The target is a YCII-related domain-containing protein from Actinomycetes.

Target sequence: MPEYVFLLLGDEAQDEALSPQEWEEAFAAHGAFSEEVARRGAEITGGQALMPTSTATTVRFEGGEAVGVTDGPFVELKEALGGFYVIRCRDLDQALELARLVPMGSGGVEVRPVMGEDHRG

Starting nanobody, numbered sequentially along the chain: QVQLQESGGGLVQAGGSLRLSCAASGTGGGPPIMGWYRQAPGKEREFVATISFGGGADYADSVKGRFTISRDNAKNTVYLQMNSLKPEDTAVYYCAVVVYNFGPDPEPSEYWGQGTQVTVSS

Folding the sequences together gives this model.
């Protein structure tokens, strides 16, 4: 089955305002999402929740050489990358069905096929 | 591996103050949630306070207004400022961190310090 990356792009200021209990509820919702993925015959093969962009560092390249190191994310966007999943599922239609189930308060889930061998096993 | 190093406990008179510290290592960019729990002799471990990476905090009703939790994200260190201490606050205080992931096993991992004794004499 092919793999898709789900990029979770959300409102970072809203996330940082969450209380510890609200964080626990959000992660429990992600646990429930994981159970639903398995129930639908798909598989989470990877993923991580990320720390805020204030902790990010960017190394920039020109002509194949590292030319600078800056604090912050590569691009400052209205919605920031907060985490990702790698999901093995039937096809893009199933990937989009699963993406609708990701517990997001706002922002969106960018679904992108993983490049390379499709694991035609 | 996640390691937690607690400090700052001791003996203090009622009405006094103490500041507990707990440094976390092995968590990468810092755990999203850090907190303090306590266990008095003959009692179950109880929640004291937690703090998120962004600084949002929750407190047990018994410590609100007297205790303040804070964190230094550059040092991955959580603090508990305990003011107006009472004999009822006597306990072993434990630092805890919760680590979440989105991987195939989404269960959170909890890590605990060894505890530091706080004794409040009347």
């Amino acid at each position: 089955m092919p793999e898709y990356v789900f990029l979770l792009l959300g409102d970072e200021a809203q996330d940082e305002a969450l209380s510890p209990q609200e964080w626990e509820e959000a992660f429990a919702a992600h646990g429930a999402f994981s159970e639903e993925v398995a129930r639908r015959g798909a598989e989470i093969t990877g993923g991580q929740a990320l720390m805020p962009t204030s902790t990010a560092t960017t190394v920039r390249f020109e002509g194949g050489e590292a030319v600078g190191v800056t604090d912050g994310p590569f691009v400052e966007l209205k919605e920031a990358l907060g985490g990702f999943y790698v999901i093995r599922c039937r096809d893009l239609d199933q990937a989009l069905e699963l993406a609708r189930l990701v517990p997001m308060g706002s922002g969106g889930v960018e679904v992108r096929p993983v490049m390379g061998e499709d694991h035609r096993g | 591996q996640v390691q937690l190093q607690e400090s700052g406990g001791g003996l203090v008179q009622a009405g006094g103050s103490l500041r507990l510290s707990c440094a976390a290592s092995g968590t990468g960019g810092g755990p999203p949630i850090m907190g303090w729990y306590r266990q008095a002799p003959g009692k179950e471990r109880e929640f004291v306070a937690t703090i998120s990476f962004g600084g949002g905090a929750d407190y047990a009703d018994s410590v609100k207004g007297r205790f303040t939790i804070s964190r230094d994200n550059a040092k991955n260190t959580v603090y508990l400022q305990m003011n107006s201490l009472k004999p009822e606050d006597t306990a072993v205080y434990y630092c805890a961190v919760v680590v979440y992931n989105f991987g195939p096993d989404p269960e959170p991992s909890e890590y605990w310090g060894q505890g530091t004794q706080v004794t409040v004499s009347s």

All structures and binding outcomes here are computational predictions, and none has been measured.

## Candidate 1: S52N

With S52N, predicted binding weakens. The binder's S52, in CDR2, hydrogen-bonds to the backbone of target L18 and rests against target P20. The asparagine variant cannot be placed reliably, so it is only an inference that the larger side chain crowds this spot. The starting nanobody remains the working design.

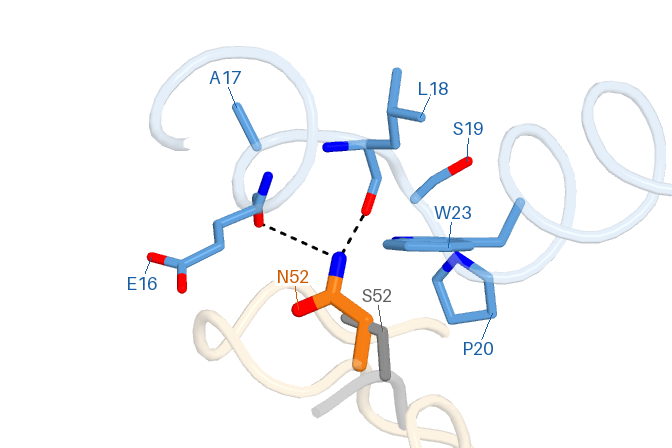
S52N beside target L18, S19, P20 and W23, with the old side chain gray, the new one orange and target residues blue. Here and below, any dashes link polar atoms that lie close in one sampled model; the text counts only contacts that most of the models share.

## Candidate 2: G30T + S52G

The call for G30T + S52G is that predicted binding is down. G30, in CDR1, only grazes target M51, while glycine at 52 removes the side chain beside target L18 and P20. Lost packing or a looser CDR2 could be responsible, but the modelled complex is uncertain and the substitutions cannot be separated. Neither is kept.

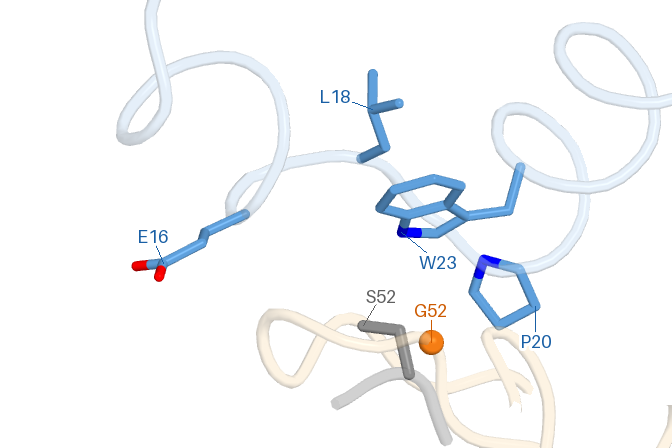
S52G near target E16, L18, P20 and W23.

## Candidate 3: I51L + G103R

For I51L + G103R, computed binding to the target is far lower. I51 of CDR2 sits at the edge of target P20, and G103 of CDR3 skims the target strand at I44, G46 and G47. Arginine may be too bulky there, though no dependable pose emerges and the leucine could share the blame. Both are dropped.

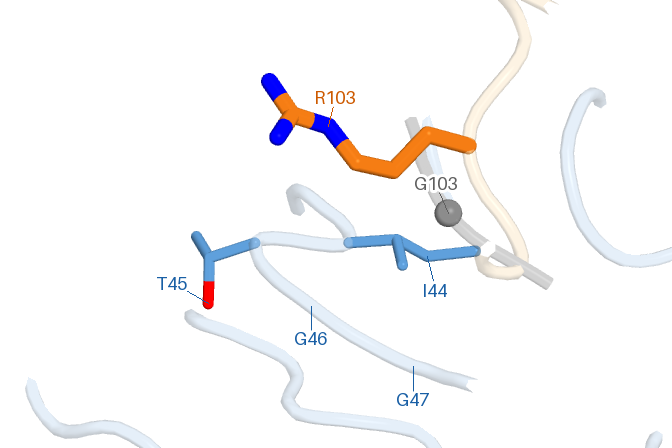
G103R alongside target I44, T45, G46 and G47.

## Candidate 4: A57G

The predicted effect of A57G on binding, judged against the working design, is neutral. This CDR2 alanine just brushes target P20, and glycine makes no consistent contact. The methyl group appears to contribute little, and the working design is unchanged.

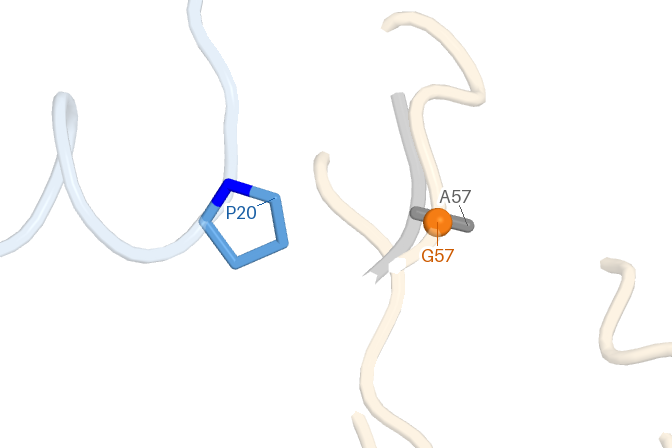
A57G near target P20.

## Candidate 5: G30N + Y100F

With G30N + Y100F, modelled binding holds steady. N30 settles against target M51, and F100 in CDR3 keeps the tyrosine's contact with target F27 while reaching target H30. The binder's P32 and I33 also gain packing on the target helix. However, binder F53 leaves target M51 and T55, and binder D58 stops packing against target P20. The gains and losses may cancel, and the pair is not carried forward.

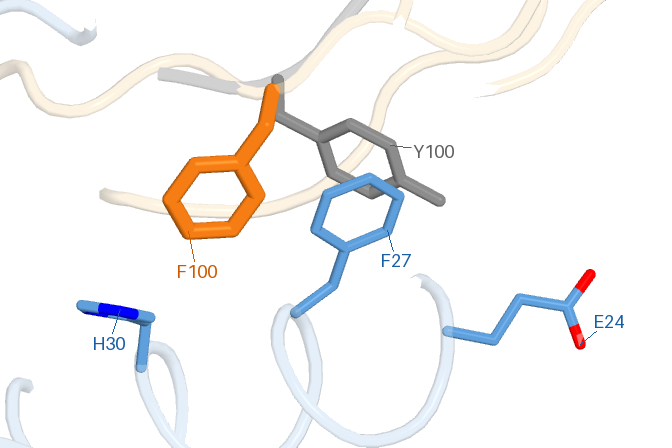
Y100F with target E24, F27 and H30.

## Candidate 6: Y100F

For Y100F alone, the prediction is that binding is flat. Either ring lies against target F27, suggesting that the hydroxyl matters little in this setting. Binder F53 loses target T55 and binder D58 loses its packing with target P20, at no apparent net cost. The working design keeps tyrosine.

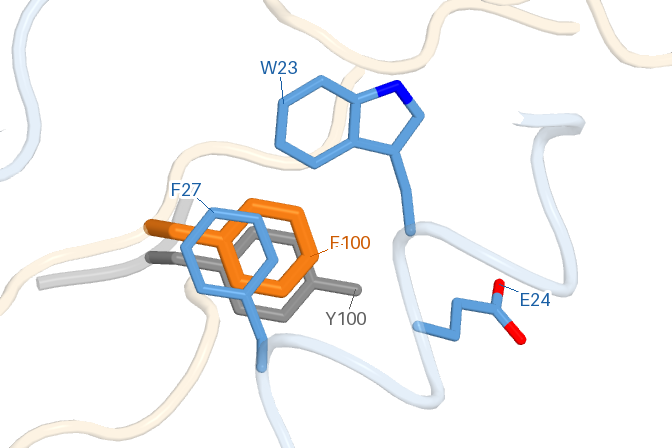
Y100F with target W23, E24 and F27.

## Candidate 7: P108R

For P108R, predicted binding is higher. This CDR3 proline has no consistent contact, whereas arginine lies along target E24 and F27 and forms a salt bridge with E24. Its long aliphatic stem and positive tip seem well suited to an aromatic ring beside an acid.

Other contacts shift too. Binder Y100 gains packing with target W23 and a hydrogen bond to target E24, and binder N101 hydrogen-bonds to target Q48. Binder F102 gives up packing with target G47 and Y85, as does binder F53 with target T55. P108R enters the working design.

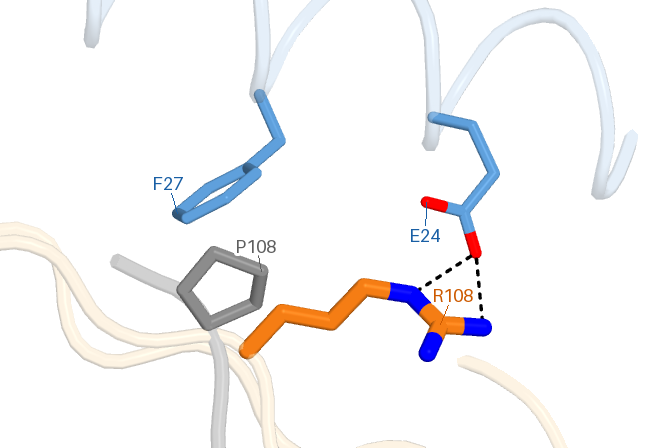
P108R beside target E24 and F27.

## Candidate 8: G30L + R108V

The effect of G30L + R108V is a reduction in predicted binding. Leucine only grazes target M51, as glycine does. Valine still meets target F27 but cannot make the salt bridge, and the hydrogen bonds from binder Y100 and N101 disappear as well. That points to the loss of arginine, although it is not tested alone. R108 and G30 stay.

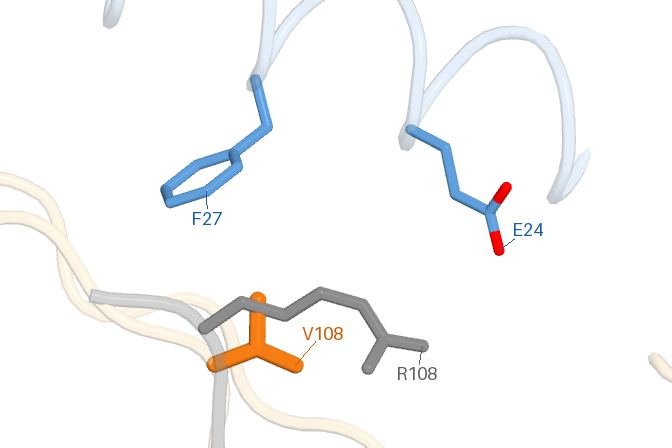
R108V beside target E24 and F27.

## Candidate 9: Y100F

With Y100F, now made alongside R108, predicted binding improves. The ring keeps its contacts with target W23, E24 and F27 and gives up the hydrogen bond to E24. Since the same substitution is neutral with proline at 108, the benefit depends on context. Perhaps, once arginine pairs with the glutamate, a purely hydrophobic ring fits better beside them. F100 is carried forward.

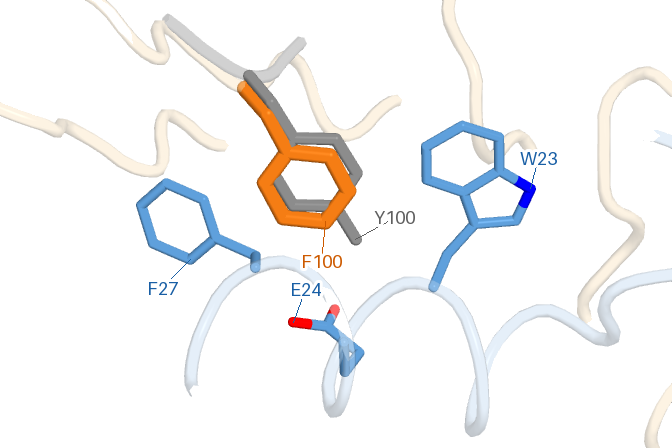
Y100F among target W23, E24 and F27.

## Candidate 10: G103R

The call for G103R is that computed binding is sharply down. The binder's glycine lies just within reach of target G47, and the arginine variant has no trustworthy pose. This time the substitution stands alone, so it is sufficient for the loss. The loop probably needs glycine's small size or backbone freedom, and G103 stays.

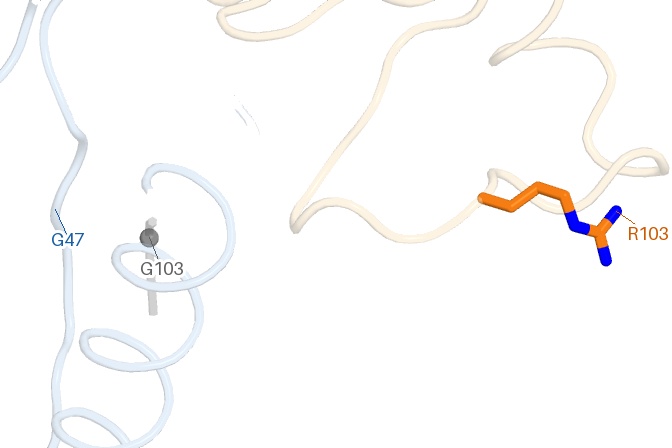
G103R laid onto the working design's pose, near target G47.

## Candidate 11: S52A + N101D

For S52A + N101D, modelled binding is higher. Alanine keeps the packing with target P20 and drops the hydrogen bond to target L18, so that bond is dispensable here. In CDR3, N101 by now only brushes target F27 and Q48, whereas aspartate hydrogen-bonds to Q48. A methyl group against proline or the new polar contact could explain the gain, and both substitutions are kept.

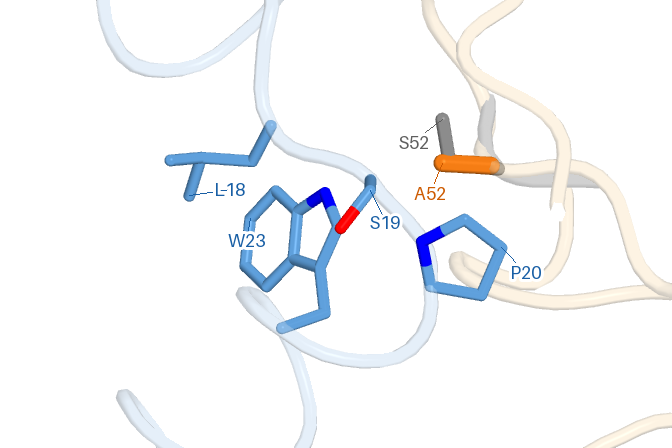
S52A with target L18, S19, P20 and W23.

## Candidate 12: E107W

Against the working design, E107W reduces predicted binding. Glutamate and tryptophan at this CDR3 position both make only glancing contact with target F27, so the large ring adds no real packing. The contacts do not explain the loss, and the substitution is dropped.

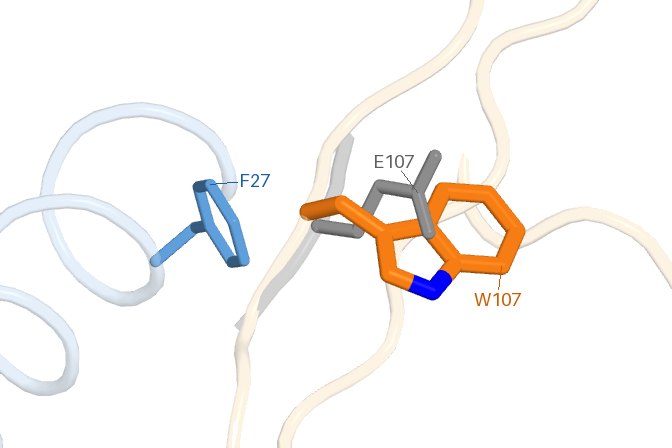
E107W near target F27.

## Candidate 13: G29N + E107A

With G29N + E107A, binding is expected to improve. In CDR1, asparagine packs against target M51, which glycine hardly reaches, while A107 stays as peripheral to target F27 as the glutamate. Binder P32 gains contact with target W23, although the hydrogen bonds from binder D58 to target Q21 and binder D101 to target Q48 are lost. Closer CDR1 packing may outweigh them, but neither substitution can be credited alone. Both join the working design.

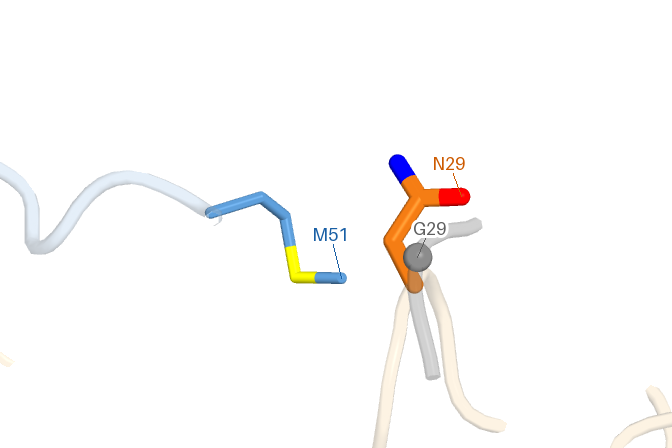
G29N beside target M51.

## Candidate 14: T50V + D101T

The prediction for T50V + D101T is flat binding. Valine, similar in shape to threonine, preserves the CDR2 contact with target P20. Position 101 stays marginal, losing its light touch on target Q48, and binder D58 slips off target P20. These look like minor adjustments, and neither substitution is adopted.

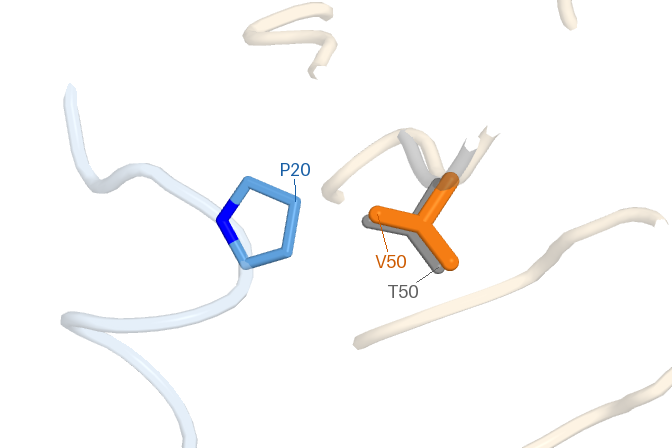
T50V beside target P20.

## Candidate 15: F100W + R108Q

For F100W + R108Q, computed binding is far lower. Tryptophan meets the same target residues as phenylalanine: W23, E24 and F27. Glutamine keeps target F27 but loses both the packing and the salt bridge with target E24. Binder P32 also leaves target W23, while binder D58 regains its bond to target Q21. The missing charge is a plausible cause, as with R108V, though the larger ring may contribute. Both are rejected.

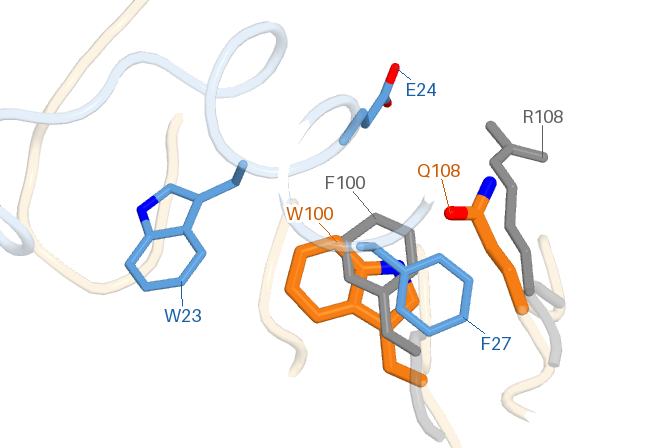
F100W + R108Q with target W23, E24 and F27.

## Candidate 16: I51A + F102W

The modelled effect of I51A + F102W on binding is neutral. Position 51 stays at the fringe of target P20. In CDR3, F102 sits among target W23, F27, H30 and A49, and tryptophan adds target A26 and Q48, plus a backbone hydrogen bond to target H30. Binder P106 reaches that histidine too. The extra contacts bring no net gain, though a cost from I51A could mask one. The working design stands.

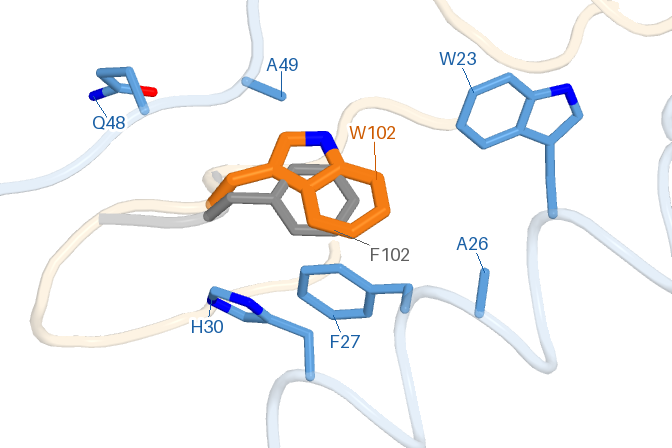
F102W among target W23, A26, F27, H30, Q48 and A49.

## Candidate 17: G30A + V98Q

With G30A + V98Q, predicted binding weakens greatly. Before and after, position 30 only grazes target M51, as does position 98 of CDR3 with target E24. Binder P32 loses target W23, and binder D58 regains its bond to target Q21. These shifts hardly explain so large a drop. Glutamine might disturb the base of CDR3, but it is not tested alone. Neither substitution is kept.

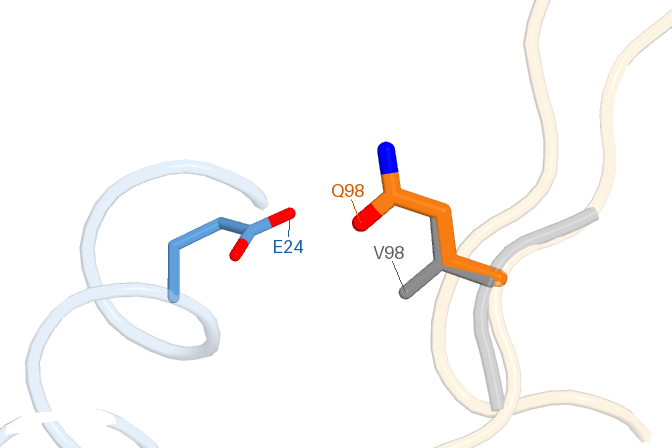
V98Q near target E24.

## The resulting design

The best design is candidate 13, which carries G29N + S52A + Y100F + N101D + E107A + P108R. It is predicted to bind far better than the starting nanobody, with a confidently modelled interface.

Final sequence: QVQLQESGGGLVQAGGSLRLSCAASGTGNGPPIMGWYRQAPGKEREFVATIAFGGGADYADSVKGRFTISRDNAKNTVYLQMNSLKPEDTAVYYCAVVVFDFGPDPARSEYWGQGTQVTVSS

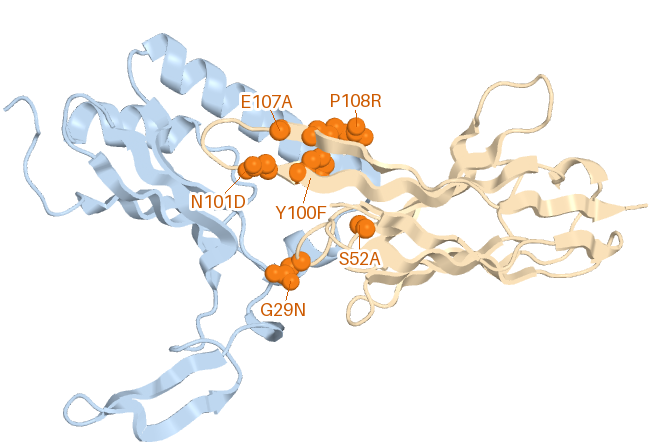
The final complex, with the target pale blue, the binder pale orange and side chains that differ from the start as orange spheres.

## What the predictions favor

The predictions favor a binder that covers the target helix at W23, E24, F27 and H30 with CDR3. They prefer arginine at 108 to pair with target E24 and, once that is present, phenylalanine at 100. An aromatic ring at 102 spans this helix and target A49, with phenylalanine sufficient. Binder P104 lies on the target strand from I44 to G46, and binder P106 against target F27 and S34, though neither proline is varied.

Around target P20, binder I33, T50, A52 and D58 supply the packing, and a small side chain, alanine or serine, is favored at 52. Binder N29 and F53 cover target M51, and binder P32 meets target W23. N29, A52, D101 and A107 arrive in pairs, so their individual worth is unresolved.

The clearest things to avoid are arginine in place of G103, asparagine at 52 and tryptophan at 107. Paired substitutions also argue against an uncharged residue at 108, glycine at 52 and glutamine at 98.